Reshaping an antibody interface against a DUF433 protein

The starting design was an antibody Fv modelled against a DUF433 domain-containing protein from Hyphomicrobiales. Every structure and effect described here was computed, and none was confirmed by experiment.

Target: MGVDDVLSQDAAIMSGAVVFRGTRVPVSALFAYLGAGDSLDEFLLDFPTVEREQAETAIRLAGEDLERLVDKRAA

Starting design: VH: QVQLQQSGAELARPGASVKLSCKASGYTSKAYDINWVKQRTGQGLEWIGEIYPYLGIIYYNEKFKGKATLTADKSSSTAYMQLSSLTSEDSAVYFCTRGSSLEANSPLVEEYWGQGTLVTVSA VL: QAVVTQESALTTSPGETVTLTCRSSTGAVTTSNGANWVQEKPDHLFTGLIGGTSNRLPGVPARFSGSLIGDKAALTITGAQTEDEAIYFCALLYGNEWVFGGGTKLTVL

Predicted complex (target, then binder):
Amino acid sequence: MGVDDVLSQDAAIMSGAVVFRGTRVPVSALFAYLGAGDSLDEFLLDFPTVEREQAETAIRLAGEDLERLVDKRAA
Amino acid sequence: QVQLQQSGAELARPGASVKLSCKASGYTSKAYDINWVKQRTGQGLEWIGEIYPYLGIIYYNEKFKGKATLTADKSSSTAYMQLSSLTSEDSAVYFCTRGSSLEANSPLVEEYWGQGTLVTVSA
Amino acid sequence: QAVVTQESALTTSPGETVTLTCRSSTGAVTTSNGANWVQEKPDHLFTGLIGGTSNRLPGVPARFSGSLIGDKAALTITGAQTEDEAIYFCALLYGNEWVFGGGTKLTVL
């Protein structure tokens, strides 16, 4: 499941924020929860339009992207 | 049982600023937003903007950028709206409402309404 | 900015079915506009009725329903009652901005 399967960006939705596909929930809301020490389960309860698989995939992709940022500097 | 308790009426001079408050109680989802709505006599309703206190997200109606400033204190569950550079056009009743407009199929400006705060701007 | 248009006034009688409409200046109203319906009674008493086009809010009588009819959002009151005499506003979402209609004064005689 790639980024285009879980995230979308459309100027007509939340002023072009990056959201979970099929929802109005910004991906930044997930990371606001996790960064505050809240669980993924708590996030999913509060944002029921987001599927668990979407959130888990976003977390994985974010971690991979952070690693790529470090690798990019090394090149 | 969600309740939105708004601050009392304001009487102000042109050019001044006022700060209105809206305290939420009773229901405490972290995902909540607070919307602000203006009602002038005979003019209907205008959406001013929304704030998501827990997420740190604020959106404004373009018409009210520079006029209204939304802030919140999430520890007290209180949202604030400051109106600056007041003119007679700012005389209105201002409402806060609570919903969860991040739900894809359930935009929620409307679910819980505060009692309104009257702002009167007069020379 | 988009303009949202409602009937200025409608008259009905107890027991009749009445439909209020909500038109967008930008085209057909869709579920993406998330139509909301709000009732205002005297002394600025606002009560939310419908959110997300058709979702009746908790505590709202079953006679209130929301839908899309043609190019418009609609609020239907099936079997209107005298206490339904009020001003009804719709609001439509455009991106992250809500735009209210001018309100419909419903008279029940």

Binder residues are marked HC (heavy chain) or LC (light chain) and numbered sequentially along each chain. Unmarked residues belong to the target.

At one side of the site, HC Lys30 formed salt bridges with Asp38 and Glu42, HC Tyr54 lay against Tyr33 and hydrogen bonded to Asp38, and HC Leu55 touched Ala29, Tyr33 and Phe47. In the middle, HC Leu102 rested on Met14, Pro26 and Phe47. At the other side, HC Ser101 and LC Gly95 made backbone hydrogen bonds to Arg24.

The first design carried HC Y59V, and its predicted binding tied with that of the starting design. In CDR-H2, HC Tyr59 had leaned on Met14, which the shorter valine only grazed. HC Glu103 meanwhile gained a hydrogen bond to Thr49, possibly offsetting the loss. The mutation was not kept.

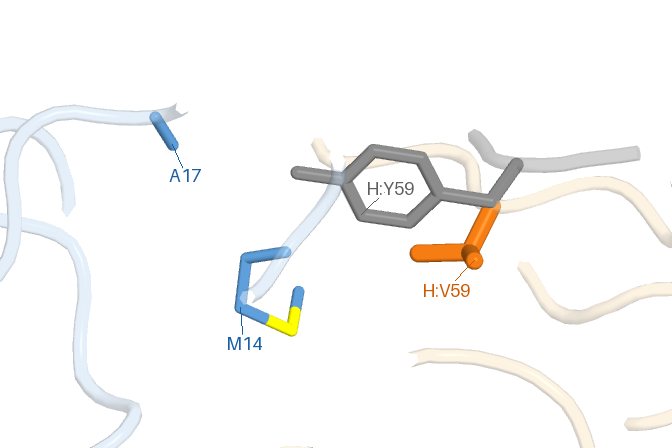
HC Y59V near Met14 and Ala17, with the old side chain gray, the new one orange and target residues blue. These views use one predicted model apiece and draw its polar contacts as dashes; some don't hold up in repeat predictions, and the text doesn't count them.

Next came HC L102Q with LC L93Y and N96L, and the computed verdict was severely detrimental. The variant had no reliable bound pose. The mutations put a polar amide on the hydrophobic central patch, enlarged the LC Leu93 side chain beside Arg24, and removed the LC Asn96 amide that bonded to Ser15. Any of these could have been responsible.

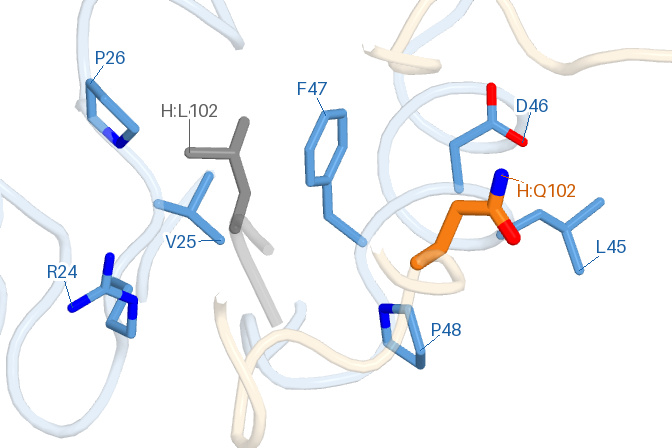
HC L102Q laid onto the earlier pose, near Arg24, Pro26 and Phe47.

Introduced together, HC I57W, HC S101E and LC G95L badly compromised predicted affinity, again leaving the pose uncertain. HC Ser101 and LC Gly95 had both bonded to Arg24 through the backbone, and larger side chains may have disturbed that arrangement. The tryptophan, replacing a residue that only brushed Pro26 and Ser28, could also have contributed.

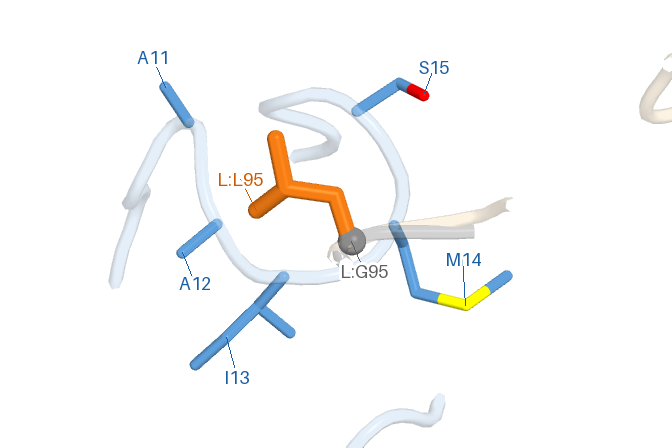
LC G95L laid onto the earlier pose, beside the loop from Ala11 to Ser15.

With HC A104P and LC Y94A, predicted affinity increased greatly. HC Ala104 had touched Thr23 and Thr49, whereas the proline settled against Arg24, and neighboring HC Glu103 gained a hydrogen bond to Thr49. Proline restricts the backbone and may have steadied CDR-H3. LC position 94 made no lasting contact either way, but an indirect contribution could not be excluded. This became the best design so far.

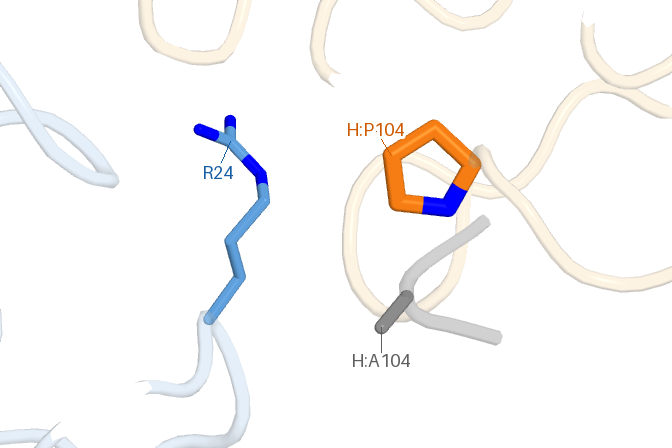
HC A104P beside Arg24, with the old binder laid onto the new pose.

Comparing HC L102M, LC G34F and LC E97G with that design gave the predicted advantage to the variant. The methionine kept Pro26 and Phe47 but let go of Met14, the phenylalanine just reached Arg24 from CDR-L1, and LC position 97 stayed clear of the target. LC Asn96 gained a bond to the Ser15 backbone, while LC Gly95 lost its bond to Arg24. These mixed changes did not single out a cause, and all three mutations were carried forward.

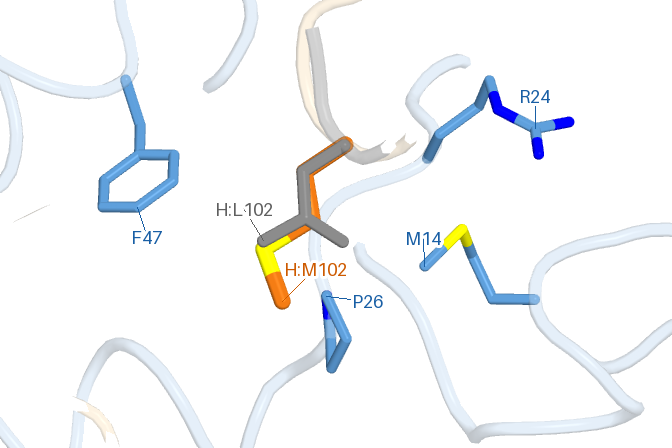
HC L102M among Met14, Arg24, Pro26 and Phe47.

The verdict on HC M102Q with LC L93T and N96K was a heavy loss of predicted binding, with no dependable pose. Glutamine at HC position 102 had now appeared in two such designs, consistent with a need for a nonpolar residue there. Both designs, however, also replaced LC Leu93 and LC Asn96, giving up their contacts with Arg24 and Ser15.

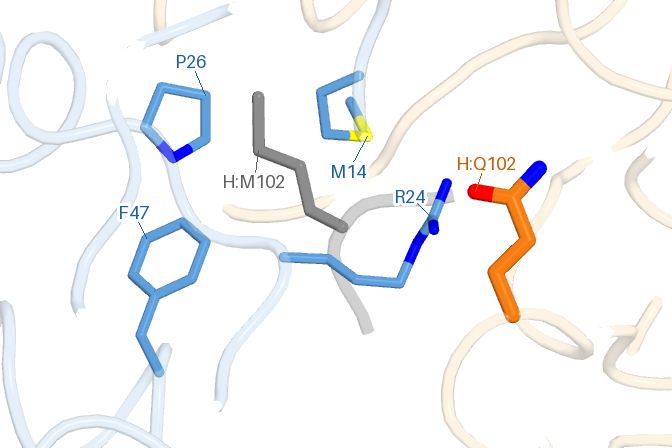
HC M102Q laid onto the earlier pose, among Met14, Arg24, Pro26 and Phe47.

Introduced alone, LC L57V conserved the predicted affinity. Neither leucine nor valine at this CDR-L2 position made steady contact with the target, so the small trim had little to act on. The leucine stayed.

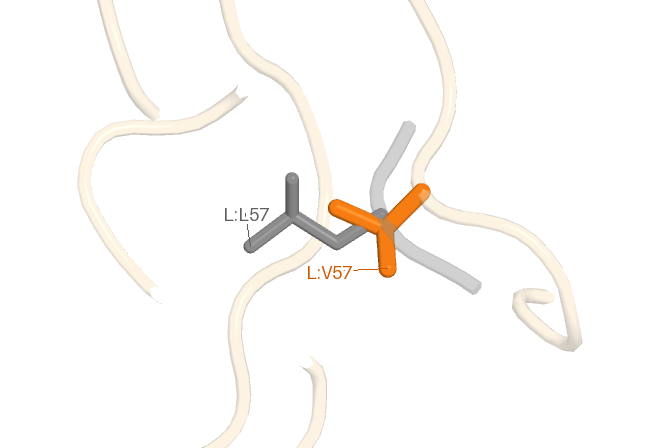
LC L57V, with no target residue close enough to be drawn.

The HC L55G variant's predicted affinity decreased sharply. HC Leu55 had covered Ala29 and Tyr33 on a target helix, while glycine barely reached Ala32. A new contact between HC Tyr52 and Phe47 did not compensate. As a lone mutation, this gave good evidence that the leucine mattered, probably by burying the helix's nonpolar face.

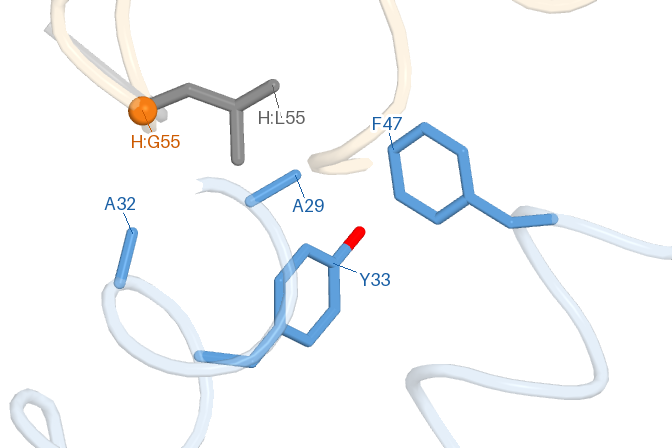
HC L55G facing Ala29, Ala32, Tyr33 and Phe47.

HC I57E, set against the best design so far, came out ahead in predicted binding. The isoleucine had only skimmed Ser28, whereas glutamate hydrogen bonded to it, suggesting that a polar partner better suited this hydroxyl. HC Met102 also picked up Met14, although HC Tyr59 and HC Ser101 each lost a contact. The mutation was kept.

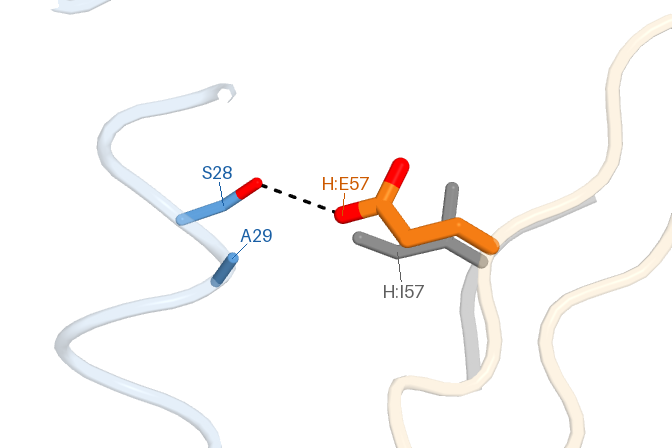
HC I57E beside Ser28 and Ala29.

HC E103Y was predicted to be highly detrimental and left no convincing pose. HC Glu103 had lain along Val25, Phe47, Pro48 and Thr49, hydrogen bonding to both the backbone and side chain of Thr49. A bulky ring with a single hydroxyl probably could not reproduce the fit of that slender carboxylate.

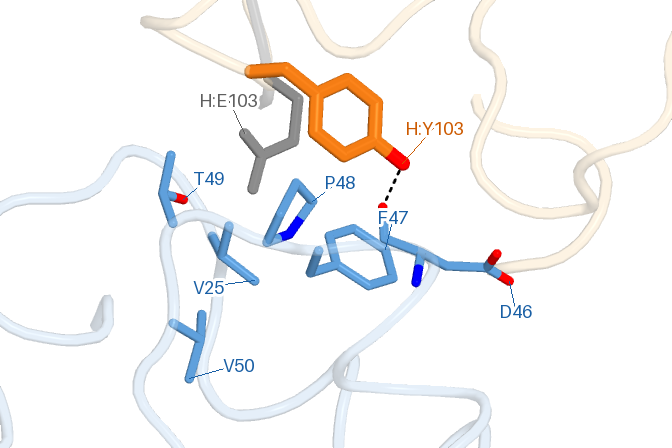
HC E103Y near Val25, Phe47, Pro48 and Thr49.

Combining HC Y54H, HC M102L and LC N96D compromised predicted affinity. The histidine kept the hydrogen bond to Asp38 and the contact with Tyr33, but no longer packed against Asp38. The leucine touched the same three residues as the methionine, and the aspartate lost the bond to the Ser15 backbone. The cost could not be assigned to one mutation, and none was kept.

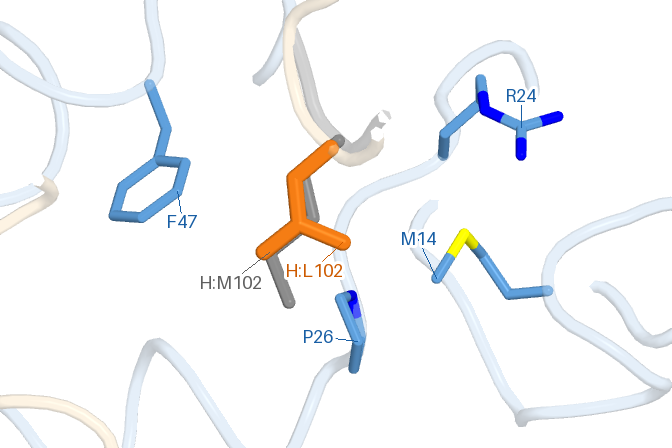
HC M102L among Met14, Arg24, Pro26 and Phe47.

With HC E103W, HC S106W and LC N96W, predicted affinity decreased steeply. HC Trp103 retained only Pro48 and lost both bonds to Thr49, while neighboring HC Met102 left Phe47. HC Trp106 found no partner, and LC Trp96 hardly touched Ser15. Given the earlier tyrosine result, the loss of HC Glu103 was the likeliest cause.

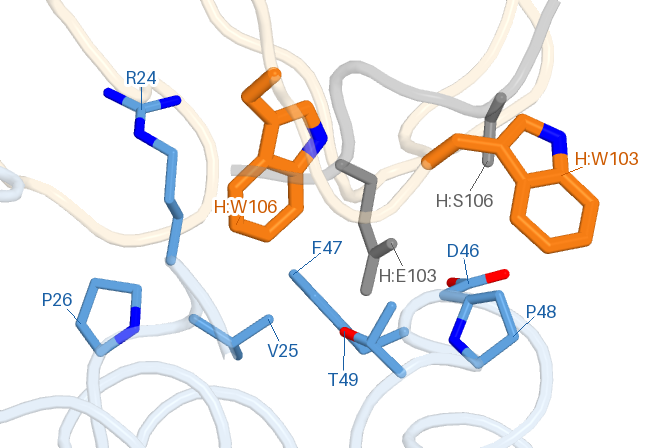
HC E103W and S106W, with nearby residues including Arg24, Phe47, Pro48 and Thr49.

LC G95F tied with the best design so far in predicted binding. The glycine had lightly touched Ala12, Ile13 and Arg24. Phenylalanine rested on Ala12, but adjacent LC Asn96 lost its hold on Ser15, so one contact seemed to have been traded for another. The glycine stayed, although the position evidently had room for a ring.

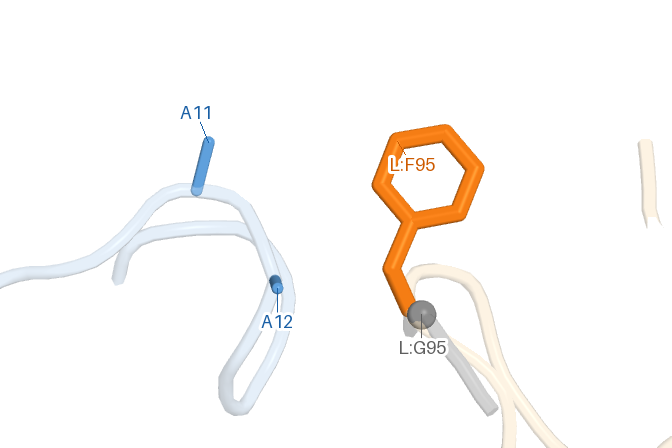
LC G95F beside Ala11 and Ala12.

For HC E57I, HC P104A and LC G95H, the computed verdict was detrimental. The two heavy chain reversions gave up the bond to Ser28 and the proline's contact with Arg24. New contacts, from HC Ile57 to Ala29 and from LC His95 to Ala11 and Ala12, apparently did not repay them. This agreed with the earlier gains, though it isolated neither reversion.

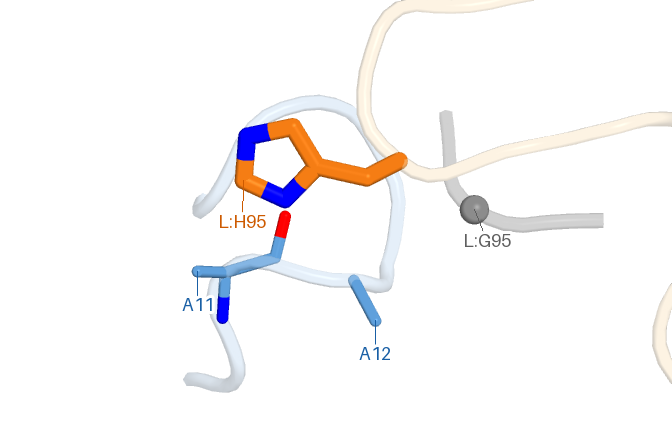
LC G95H beside Ala11 and Ala12.

Introduced together, HC Y59L, S101N and P104G greatly compromised predicted affinity. The leucine still touched Met14, and the asparagine kept the backbone bond to Arg24 while also reaching Met14. The glycine lost contact with the target, and HC Glu103 slipped off Val25. Exchanging a rigid proline for flexible glycine may have loosened CDR-H3, though the other mutations could have shared the blame.

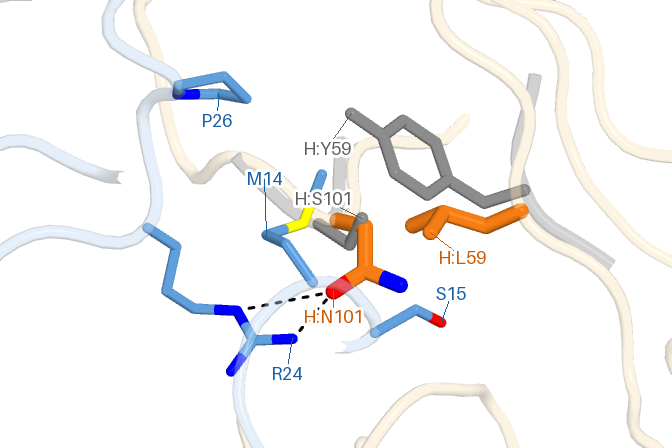
HC S101N and Y59L near Met14, Ser15, Arg24 and Pro26.

The predicted affinity of the HC L55F, Y59G and S106T variant decreased greatly. The phenylalanine added Ala32 and Phe47 to the leucine's contacts, yet HC Lys30 and HC Tyr54 stopped packing against Asp38, and HC Ala31 lost a backbone bond to Tyr33. The larger ring may have displaced its neighbors. The glycine also gave up most of the contact with Met14, while the threonine stayed off the target.

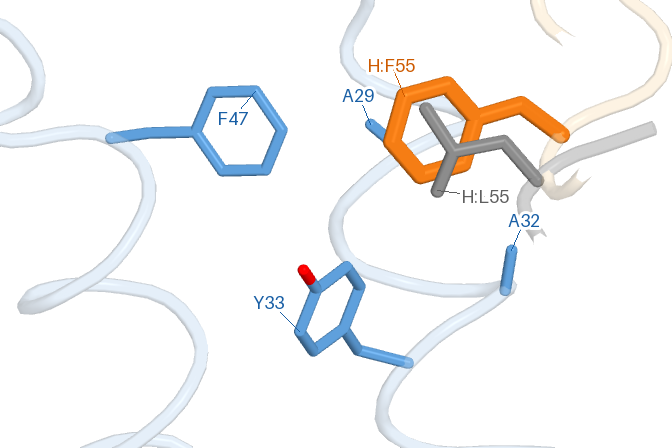
HC L55F facing Ala29, Ala32, Tyr33 and Phe47.

Against HC A31N, HC P104F and LC L93W, the best design so far held a wide predicted advantage. The variant could not be placed with confidence. HC Ala31 had sat against Asp46 and Phe47, and both HC Pro104 and LC Leu93 against Arg24. All three replacements were larger, so crowding was a plausible explanation.

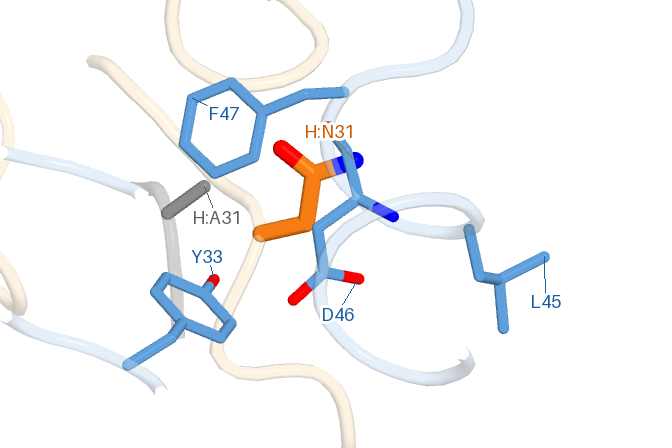
HC A31N laid onto the earlier pose, near Tyr33, Leu45, Asp46 and Phe47.

LC N96D on its own was predicted to be inconsequential and was not kept. The aspartate lost the bond to the Ser15 backbone and only brushed Ala11 and Ser15, so that bond appeared dispensable. The earlier loss in the design containing this mutation therefore more likely involved HC Y54H, HC M102L or the combination.

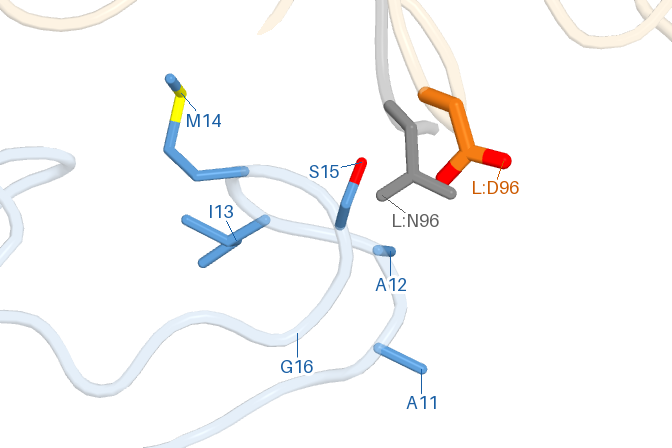
LC N96D beside the loop from Ala11 to Gly16.

The best design overall carried HC I57E, L102M and A104P with LC G34F, Y94A and E97G. Its modelled interface was confident, and its predicted binding was far better than at the start.

Final design: VH: QVQLQQSGAELARPGASVKLSCKASGYTSKAYDINWVKQRTGQGLEWIGEIYPYLGEIYYNEKFKGKATLTADKSSSTAYMQLSSLTSEDSAVYFCTRGSSMEPNSPLVEEYWGQGTLVTVSA VL: QAVVTQESALTTSPGETVTLTCRSSTGAVTTSNFANWVQEKPDHLFTGLIGGTSNRLPGVPARFSGSLIGDKAALTITGAQTEDEAIYFCALLAGNGWVFGGGTKLTVL

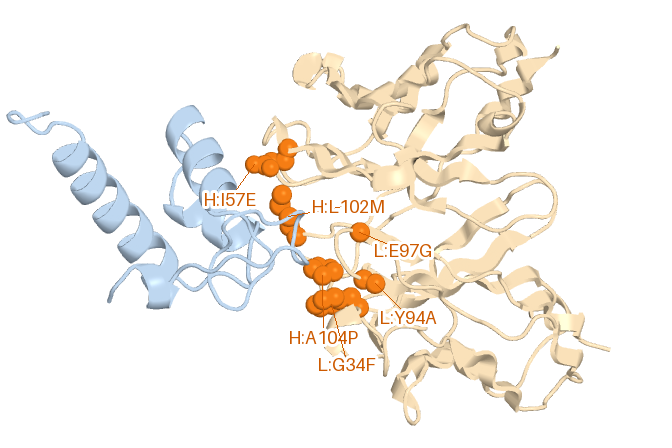
The final complex, with the target pale blue, the binder pale orange and side chains that differ from the start as orange spheres.

For this target, the predictions favored a mostly heavy chain interface, with nonpolar packing flanked by well-placed hydrogen bonds. Single mutations gave the firmest support to HC Glu103 against Thr49, HC Leu55 against Ala29 and Tyr33, and HC Glu57 against Ser28. Combined mutations pointed, less certainly, to a nonpolar residue such as methionine at HC position 102 over Met14, Pro26 and Phe47, and to HC Pro104 and LC Leu93 beside Arg24. HC Lys30 and HC Tyr54 supplied the partners for acidic Asp38 and Glu42, although the lysine was never varied.

The predictions argued against aromatic rings at HC position 103 and glycine at HC position 55. They also cast doubt on glutamine at HC position 102 and on replacing HC Pro104. The light chain positions facing the loop from Ala11 to Ser15 tolerated some change, but added contacts there brought no predicted gain.